# Exodeoxyribonuclease minibinder: what each substitution did at the interface

The target is an exodeoxyribonuclease from Bacteroidota, an enzyme of the kind that trims DNA from its ends; the chain used may be only one domain of it. The binder is a 64-residue minibinder. Nothing here was measured at the bench: structures and binding outcomes alike are computed predictions.

Target sequence: MPEERAWMDRFFETGMVDSFRQVNTDPHHYTWWSFRANARNNNKGWRIDYINVSESLKEKIRHAMICPDARHSDHCPVMLELDI

Starting design: PLVIEAKYDSKKKLNITIIRDLDNGGKEIKVIAKAKSKKPIKQDLTVKDKKGKTRKVQRLTLYN

Structure prediction before any mutation:
Amino acid sequence: MPEERAWMDRFFETGMVDSFRQVNTDPHHYTWWSFRANARNNNKGWRIDYINVSESLKEKIRHAMICPDARHSDHCPVMLELDI
Amino acid sequence: PLVIEAKYDSKKKLNITIIRDLDNGGKEIKVIAKAKSKKPIKQDLTVKDKKGKTRKVQRLTLYN
Repeated sequence: MPEERAWMDRFFETGMVDSFRQVNTDPHHYTWWSFRANARNNNKGWRIDYINVSESLKEKIRHAMICPDARHSDHCPVMLELDI
Repeated sequence: PLVIEAKYDSKKKLNITIIRDLDNGGKEIKVIAKAKSKKPIKQDLTVKDKKGKTRKVQRLTLYN
């Protein structure tokens, strides 16, 4: 149902916290690189994979990281540890 | 409970995994599946802090 999808989108957009940015504000941390033009080895990528949490979980973030050395695909893993 | 949903934001071209605590203290994880994104792998871990006290953490890893 379009109305249900729109409600779900608004519900998940408000009050959400970007978990990686709670622990790391350094530039040049990416989760995806094109397979072309040696982009990954030159770290020319984009951060397009996110784990977001509600505000009530913000203080529960123990650790968050992006794992660029794991090359299972053109993405790399994104990890979050919650103290719950 | 904690609810995990993975979605693709088509306006921003982003894969977003969202975790909510619907009852402000829930420890049960429920998954609302969306067809377009992979589910994270969840691990329940017990760790020791600097004072040697054990505590529980949940690790979520997204392998897109």

In its modelled pose, the starting design lay against the target through two of its strands. Binder strand 2 ran along the target strand around Tyr50 to Ser54, with Asn15, Thr17 and Ile19 making backbone-to-backbone hydrogen bonds. Binder strand 5 did the same along target residues Val78 to Leu82, through Gln58, Leu60 and Leu62. Charged side chains worked around these strands: binder Lys7 with target Asp9, binder Arg59 with target Glu81, and binder Arg55 with target Asp83, although Arg55 also sat near the like-charged target Arg62. At the end of the chain, binder Asn64 reached target Asp49, His72, Ser73 and His75.

Each variant below is compared with the reference, meaning the best design up to that point.

## Strands 1 and 2 of the binder

The first variant was p.Arg20Gln + p.Leu45Glu. Binder Arg20, on strand 2, lay against target Phe11 and Phe12, while binder Leu45, on strand 4, only grazed target Glu81. The variant was a far poorer predicted binder, and the reference stayed. The model found no dependable placement for it, so there are no new contacts to read. Putting a negative charge near Glu81 may have hurt, but the pair cannot be separated.

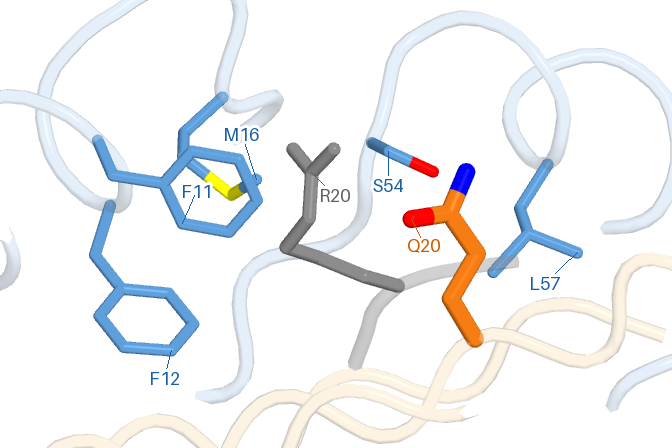
Close-up of p.Arg20Gln laid onto the earlier design's pose, with the old side chain in gray, the new one in orange and target residues Phe11, Phe12, Met16, Ser54 and Leu57 in blue. Throughout, dashed lines are the polar contacts of just the one model drawn; only those that persist from model to model count as bonds in the text.

Next came p.Lys7Glu + p.Val57Thr. Binder Lys7, on strand 1, held a salt bridge with target Asp9; binder Val57, on strand 5, rested on target Arg62. This was a poorer predicted binder and was not kept. The binder settled in a different pose, with Glu7 against target Pro77 and Thr57 touching nothing steadily. Glu7 has the same charge as Asp9, which probably helped to undo the original arrangement.

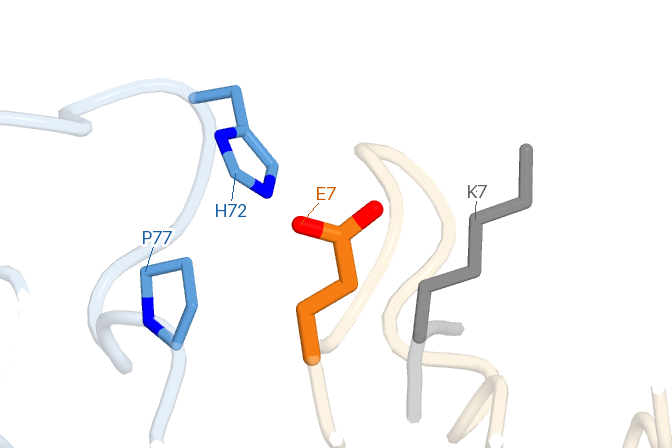
Close-up of p.Lys7Glu, with the old binder laid onto the new pose and target residues His72 and Pro77 drawn.

Arg20 was then changed again, in p.Arg20Leu + p.Leu62Phe. In the reference, Arg20 still covered target Phe11 and Phe12, and binder Leu62, on strand 5, shared a backbone hydrogen bond with target Val78. The result was a far poorer predicted binder, so neither substitution was carried forward. Once more no trustworthy pose emerged, and the contacts cannot say which change did the damage.

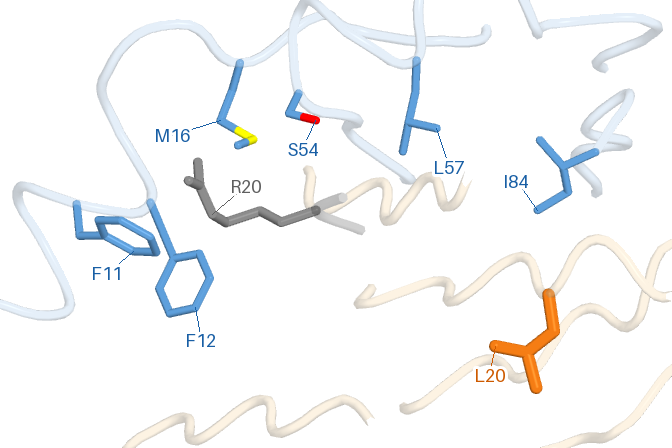
Close-up of p.Arg20Leu laid onto the earlier design's pose, with target residues Phe11, Phe12, Met16, Ser54, Leu57 and Ile84 drawn.

The variant p.Leu14Tyr + p.Thr17Phe put two aromatic rings on strand 2. Binder Leu14 had packed against target Ile48 and Tyr50. Binder Thr17 had paired through its backbone with target Tyr50 and Asn52, and also touched Ile51. The variant was a poorer predicted binder, and the reference was retained. The pose moved, leaving neither ring in steady contact. Binder Asn15 lost its hydrogen bonds to target Ile48 and Asp49, while binder Lys56 gained pairing with target Ile84. One or both rings were perhaps too bulky for the space beside the target strand.

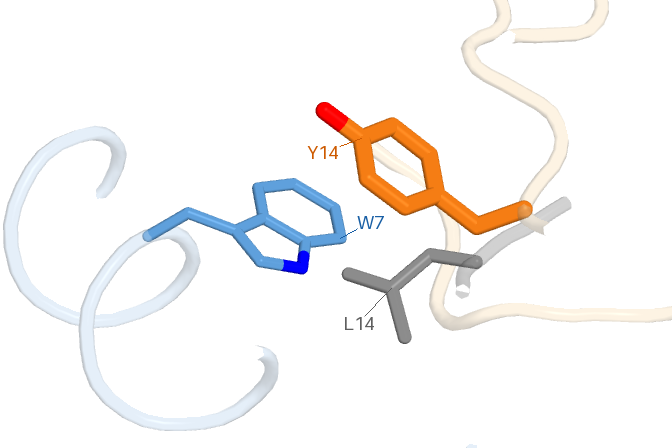
Close-up of p.Leu14Tyr, with the old binder laid onto the new pose and target residue Trp7 drawn.

In p.Glu5Leu + p.Lys7Phe, two charged residues on strand 1 became hydrophobic. Binder Glu5 had no steady partner on the target; Lys7 still held its salt bridge with target Asp9. This was a far poorer predicted binder and was dropped. The model gave no reliable pose. Phe cannot form a salt bridge with Asp9, which is a plausible part of the loss, though Glu5 changed too.

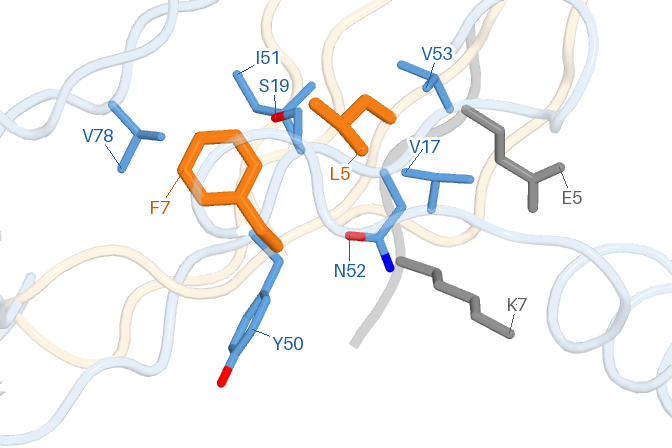
Close-up of p.Glu5Leu and p.Lys7Phe laid onto the earlier design's pose, with target residues Val17, Ser19, Tyr50, Ile51, Asn52, Val53 and Val78 drawn.

## The turn between strands 2 and 3, and its surroundings

The variant p.Gly25Pro + p.Gly26Glu changed the loop joining strands 2 and 3. Neither glycine had a steady contact with the target. The variant was a better predicted binder, and both substitutions were carried forward into a new reference. The pose shifted: Glu26 now made backbone hydrogen bonds to target Ser54 and Ser56, binder Lys27 lay on target Leu57, and binder Glu28 paired with target Ser54. Binder Leu14 let go of target Ile48 and Tyr50. Pro25 had no steady contact of its own, but proline is stiffer than glycine, so a firmer turn may have helped to present these backbone groups.

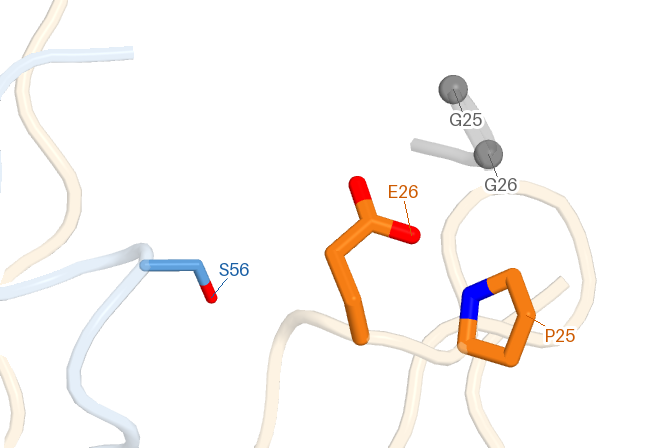
Close-up of p.Gly25Pro and p.Gly26Glu, with the old binder laid onto the new pose and target residue Ser56 drawn.

With that design as the reference, p.Lys7Tyr + p.Ala33Gln was tried. In the shifted pose, Lys7 no longer had a steady partner on the target, and binder Ala33, on strand 3, only skimmed target Ile48 and Asp49. The variant was again a better predicted binder, so Tyr7 and Gln33 joined Pro25 and Glu26 in the reference. Yet Tyr7 touched nothing steadily, and Gln33 skimmed the same two residues as Ala33 had. Elsewhere, binder Leu62 gained packing on target Ile51 and Val78, while binder Lys30 lost its contact with target Met16. The direct contacts do not explain the gain.

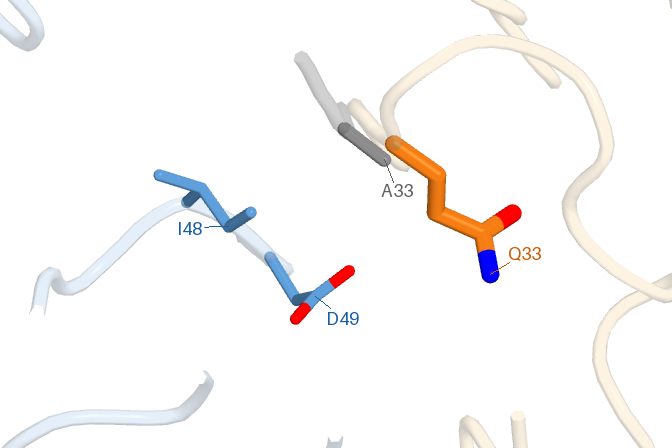
Close-up of p.Ala33Gln, with target residues Ile48 and Asp49 drawn.

The variant p.Lys27Ser + p.Leu62Phe altered two residues that were now in use. Binder Lys27 packed on target Leu57. Binder Leu62 sat against target Asp49, Ile51 and Val78 and paired with Val78 through its backbone. This was a far poorer predicted binder, and the reference held. The binder took up a different pose in which neither Ser27 nor Phe62 kept a steady contact. Ser is much shorter than Lys and may not reach Leu57, but Phe62 could equally be to blame.

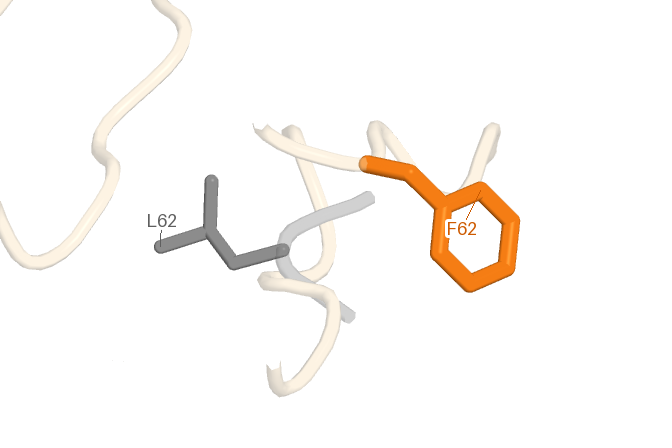
Close-up of p.Leu62Phe, with the old binder laid onto the new pose and no target residue near enough to be drawn.

## Strands 3 and 5 along the target's edge

By this stage it was binder strand 3, not strand 2, that ran beside the target's Tyr50 to Ser54 strand. The variant p.Val31Thr + p.Lys34Gln tested two of its residues. Val31 brushed target Tyr50 and Ile51, and Lys34 packed on target Ile48 and His75. The variant was a far poorer predicted binder and was not adopted. In the shifted pose, Thr31 met target Asn52, Gln34 had no steady contact, and Glu26 lost its hydrogen bonds to target Ser54 and Ser56. Those losses fit the drop, but do not show which substitution caused it.

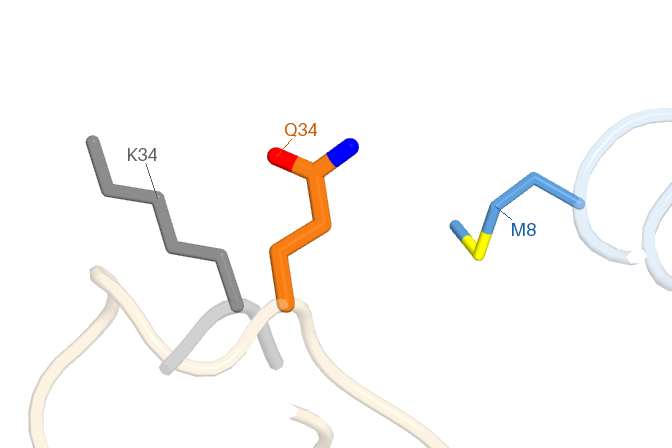
Close-up of p.Lys34Gln, with the old binder laid onto the new pose and target residue Met8 drawn.

In p.Lys48Glu + p.Arg59Lys, binder Lys48 had merely grazed target Arg62, whereas binder Arg59 packed on target Met79 and Glu81 and held a salt bridge with Glu81. The variant was a poorer predicted binder; Lys48 and Arg59 stayed in the reference. Lys59 still lay on Met79 and Glu81, but the salt bridge was gone, and Glu48 found no steady contact. Lys keeps the positive charge but is shorter than Arg, which may be why the bridge was lost.

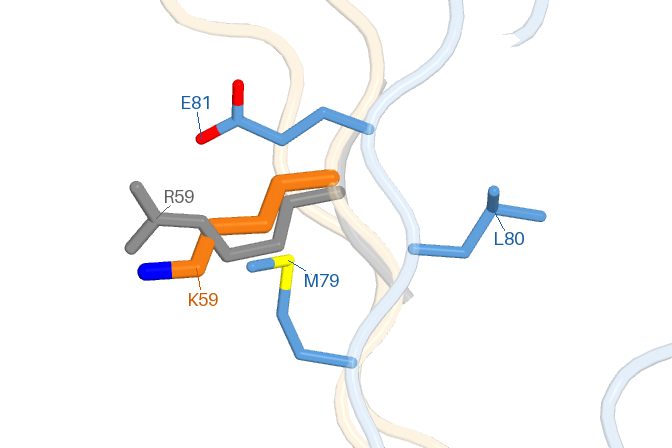
Close-up of p.Arg59Lys, with target residues Met79, Leu80 and Glu81 drawn.

Strand 5 was changed again in p.Arg55Lys + p.Lys56Leu. Binder Arg55 formed a salt bridge with target Asp83 despite sitting close to target Arg62, and binder Lys56 paired with target Ile84 through its backbone. This was a far poorer predicted binder, so both residues were left as they were. The pose was different: Lys55 only brushed target Leu57, and Leu56 lay on target Met16. The loss of both anchors is consistent with the result, though Lys55 kept the positive charge, so charge alone does not account for it.

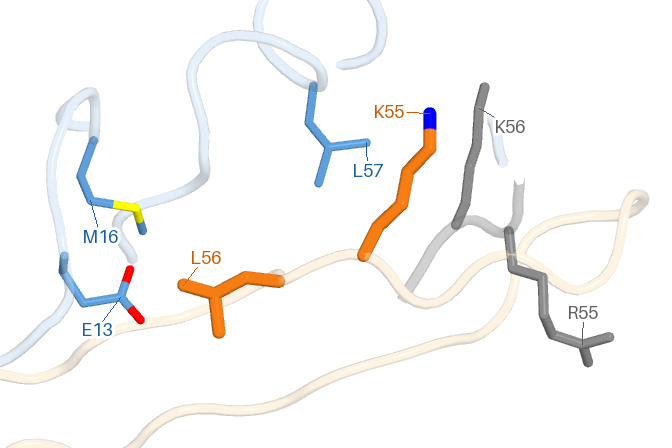
Close-up of p.Arg55Lys and p.Lys56Leu, with the old binder laid onto the new pose and target residues Glu13, Met16 and Leu57 drawn.

The variant p.Glu28Thr + p.Val31Leu returned to strand 3. Binder Glu28 packed on target Met16 and made backbone hydrogen bonds to target Ser54, but sat near the like-charged target Glu13. Val31 still brushed target Tyr50 and Ile51. The variant was a poorer predicted binder, and the reference was unchanged. Thr28 kept the backbone bonds and escaped the like charge, but lost Met16. Leu31 packed on Ile51, while binder Leu60 lost that same residue. Thr's smaller side chain probably explains the missing Met16 contact.

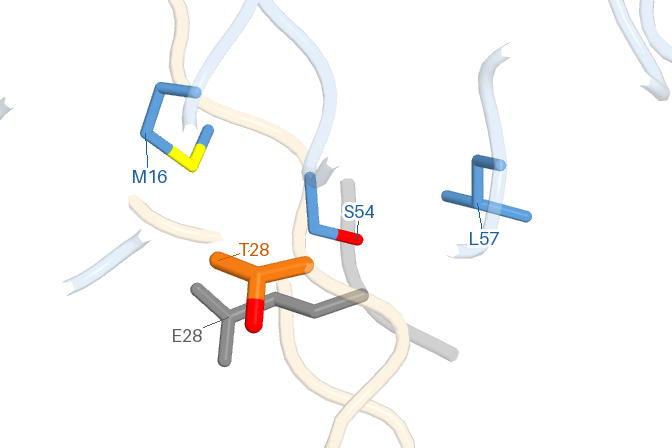
Close-up of p.Glu28Thr, with target residues Met16, Ser54 and Leu57 drawn.

In p.Ile32Met + p.Lys34His, binder Ile32 had packed on target Phe11 and paired with target Tyr50, and Lys34 had covered target Ile48 and His75. The outcome was a poorer predicted binder, and neither substitution was kept. Met32 preserved the pairing but packed on Tyr50 instead of Phe11. His34 kept Ile48, lost His75 and gained a backbone hydrogen bond to target Asp49. Losing the hydrophobic contact with Phe11 may have cost more than these gains returned.

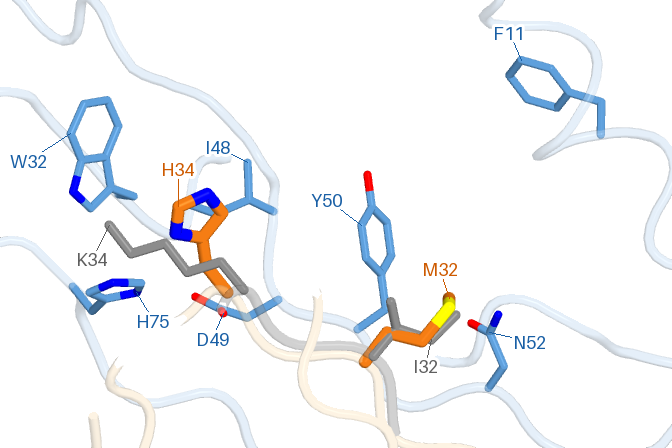
Close-up of p.Ile32Met and p.Lys34His, with target residues Phe11, Trp32, Ile48, Asp49, Tyr50, Asn52 and His75 drawn.

Ile32 changed again in p.Ile32Val + p.Asp49Phe. It had the same contacts as before, with target Phe11 and Tyr50, while the binder's own Asp49, on strand 4, grazed target Arg62. This was a far poorer predicted binder, and it was set aside. Val32 kept the pairing with Tyr50 but no longer touched Phe11, probably because Val is smaller than Ile. Phe49 had no steady contact. Farther away, binder Arg59 lost its packing on target Glu81, and Leu62 its packing on target Ile51 and Val78.

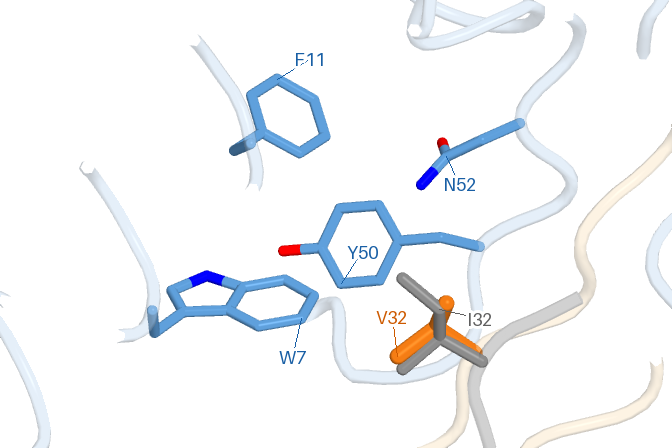
Close-up of p.Ile32Val, with target residues Trp7, Phe11, Tyr50 and Asn52 drawn.

The variant p.Val31Leu + p.Gln33Ala paired a larger residue at 31 with a return to the original Ala33. Val31 brushed target Tyr50 and Ile51; Gln33 skimmed target Ile48 and Asp49. It was a poorer predicted binder, so Val31 and Gln33 remained. Ala33 skimmed the same residues, and Leu31 packed on Ile51, but binder Leu60 and Leu62 both lost Ile51. The larger Leu31 may have displaced them.

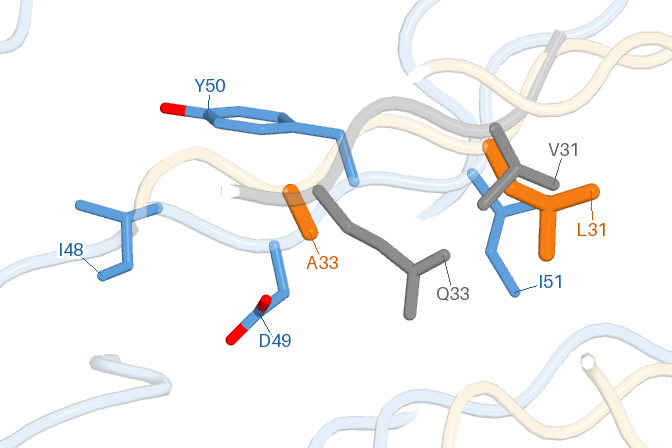
Close-up of p.Val31Leu and p.Gln33Ala, with target residues Ile48, Asp49, Tyr50 and Ile51 drawn.

With p.Leu14Arg + p.Lys34Thr, binder Leu14 had packed on target Trp7 and Phe11, and Lys34 on target Ile48 and His75. The variant was about as good a predicted binder as the reference, which was therefore kept. Arg14 only grazed Ile48, while Thr34 held both of Lys34's contacts. Binder Ile32 also gained packing on target Tyr50. The contacts do not show why losing Leu14's packing cost so little.

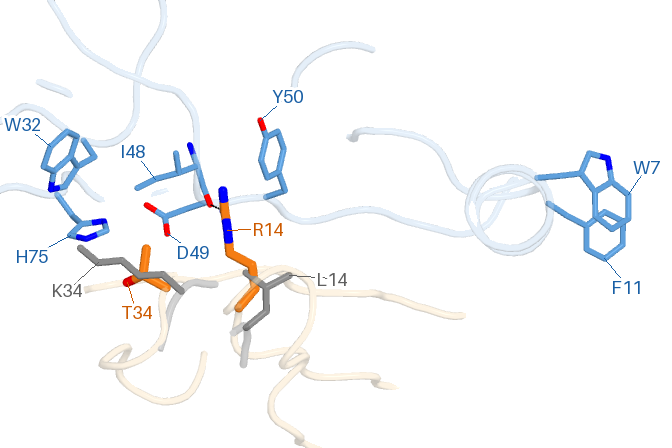
Close-up of p.Leu14Arg and p.Lys34Thr, with target residues Trp7, Phe11, Trp32, Ile48, Asp49, Tyr50 and His75 drawn.

In p.Lys30Leu + p.Thr61Trp, binder Lys30 had joined target Glu13 in a salt bridge and paired with target Asn52, while binder Thr61 had grazed target Val78 and Met79. The variant was a poorer predicted binder and was not carried forward. Leu30 kept the pairing and packed on target Met16, and Trp61 gained target Cys67, Pro77 and Met79. Leu cannot replace the salt bridge, which may be why the added packing was not enough.

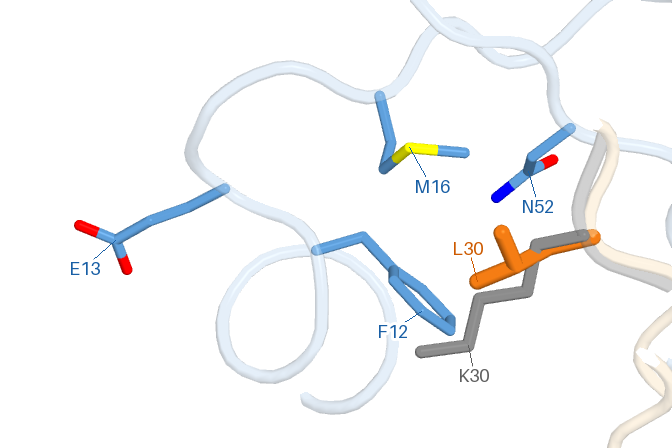
Close-up of p.Lys30Leu, with target residues Phe12, Glu13, Met16 and Asn52 drawn.

The overall best was thus the starting design plus p.Lys7Tyr, p.Gly25Pro, p.Gly26Glu and p.Ala33Gln, a far better predicted binder than the start.

Final design: PLVIEAYYDSKKKLNITIIRDLDNPEKEIKVIQKAKSKKPIKQDLTVKDKKGKTRKVQRLTLYN

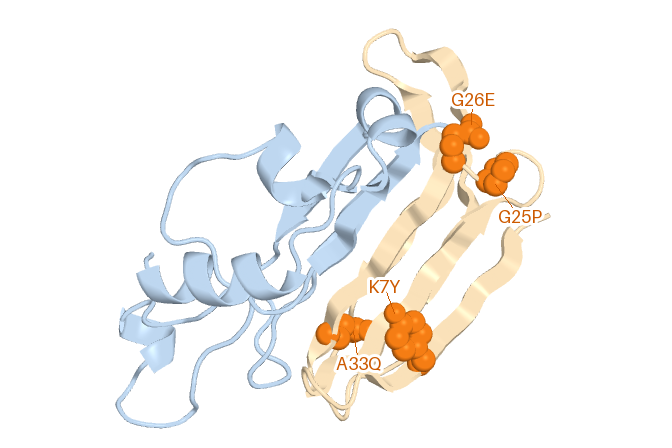
The whole final complex, with the target in pale blue, the binder in pale orange and the side chains that differ from the start as orange spheres.

## What this target wants from a binder

The predictions favor two binder strands lying along the target's exposed strand edges. Strand 3 pairs with target Tyr50, Asn52 and Ser54 through Ile32, Lys30 and Glu28; strand 5 pairs with target Val78, Leu80, Leu82 and Ile84 through Leu62, Leu60, Gln58 and Lys56. The turn before strand 3 is best kept as Pro-Glu rather than Gly-Gly, though those two changes were never separated.

Around that frame, position 32 favors Ile, which reaches target Phe11; both Met and Val lost that contact. Position 62 favors Leu, since Phe appeared only in far poorer variants. Positive side chains suit the acidic spots: Lys30 by target Glu13, Arg55 by Asp83 and Arg59 by Glu81. Lys in place of either Arg came with a poorer prediction. Position 31 seems to want Val, as neither Thr nor Leu helped.

Some positions are more forgiving. Thr at 34 together with Arg at 14 cost nothing overall, although Gln or His at 34 came with losses. Tyr at 7 was part of a gain once the pose had shifted, whereas Glu and Phe there belonged to poorer variants in the earlier pose.

What to avoid is trading a salt bridge for grease, or filling the strand edge with bulk that pushes neighbors off target Ile51. Nearly every substitution was tested in a pair, so these are leanings, not rules.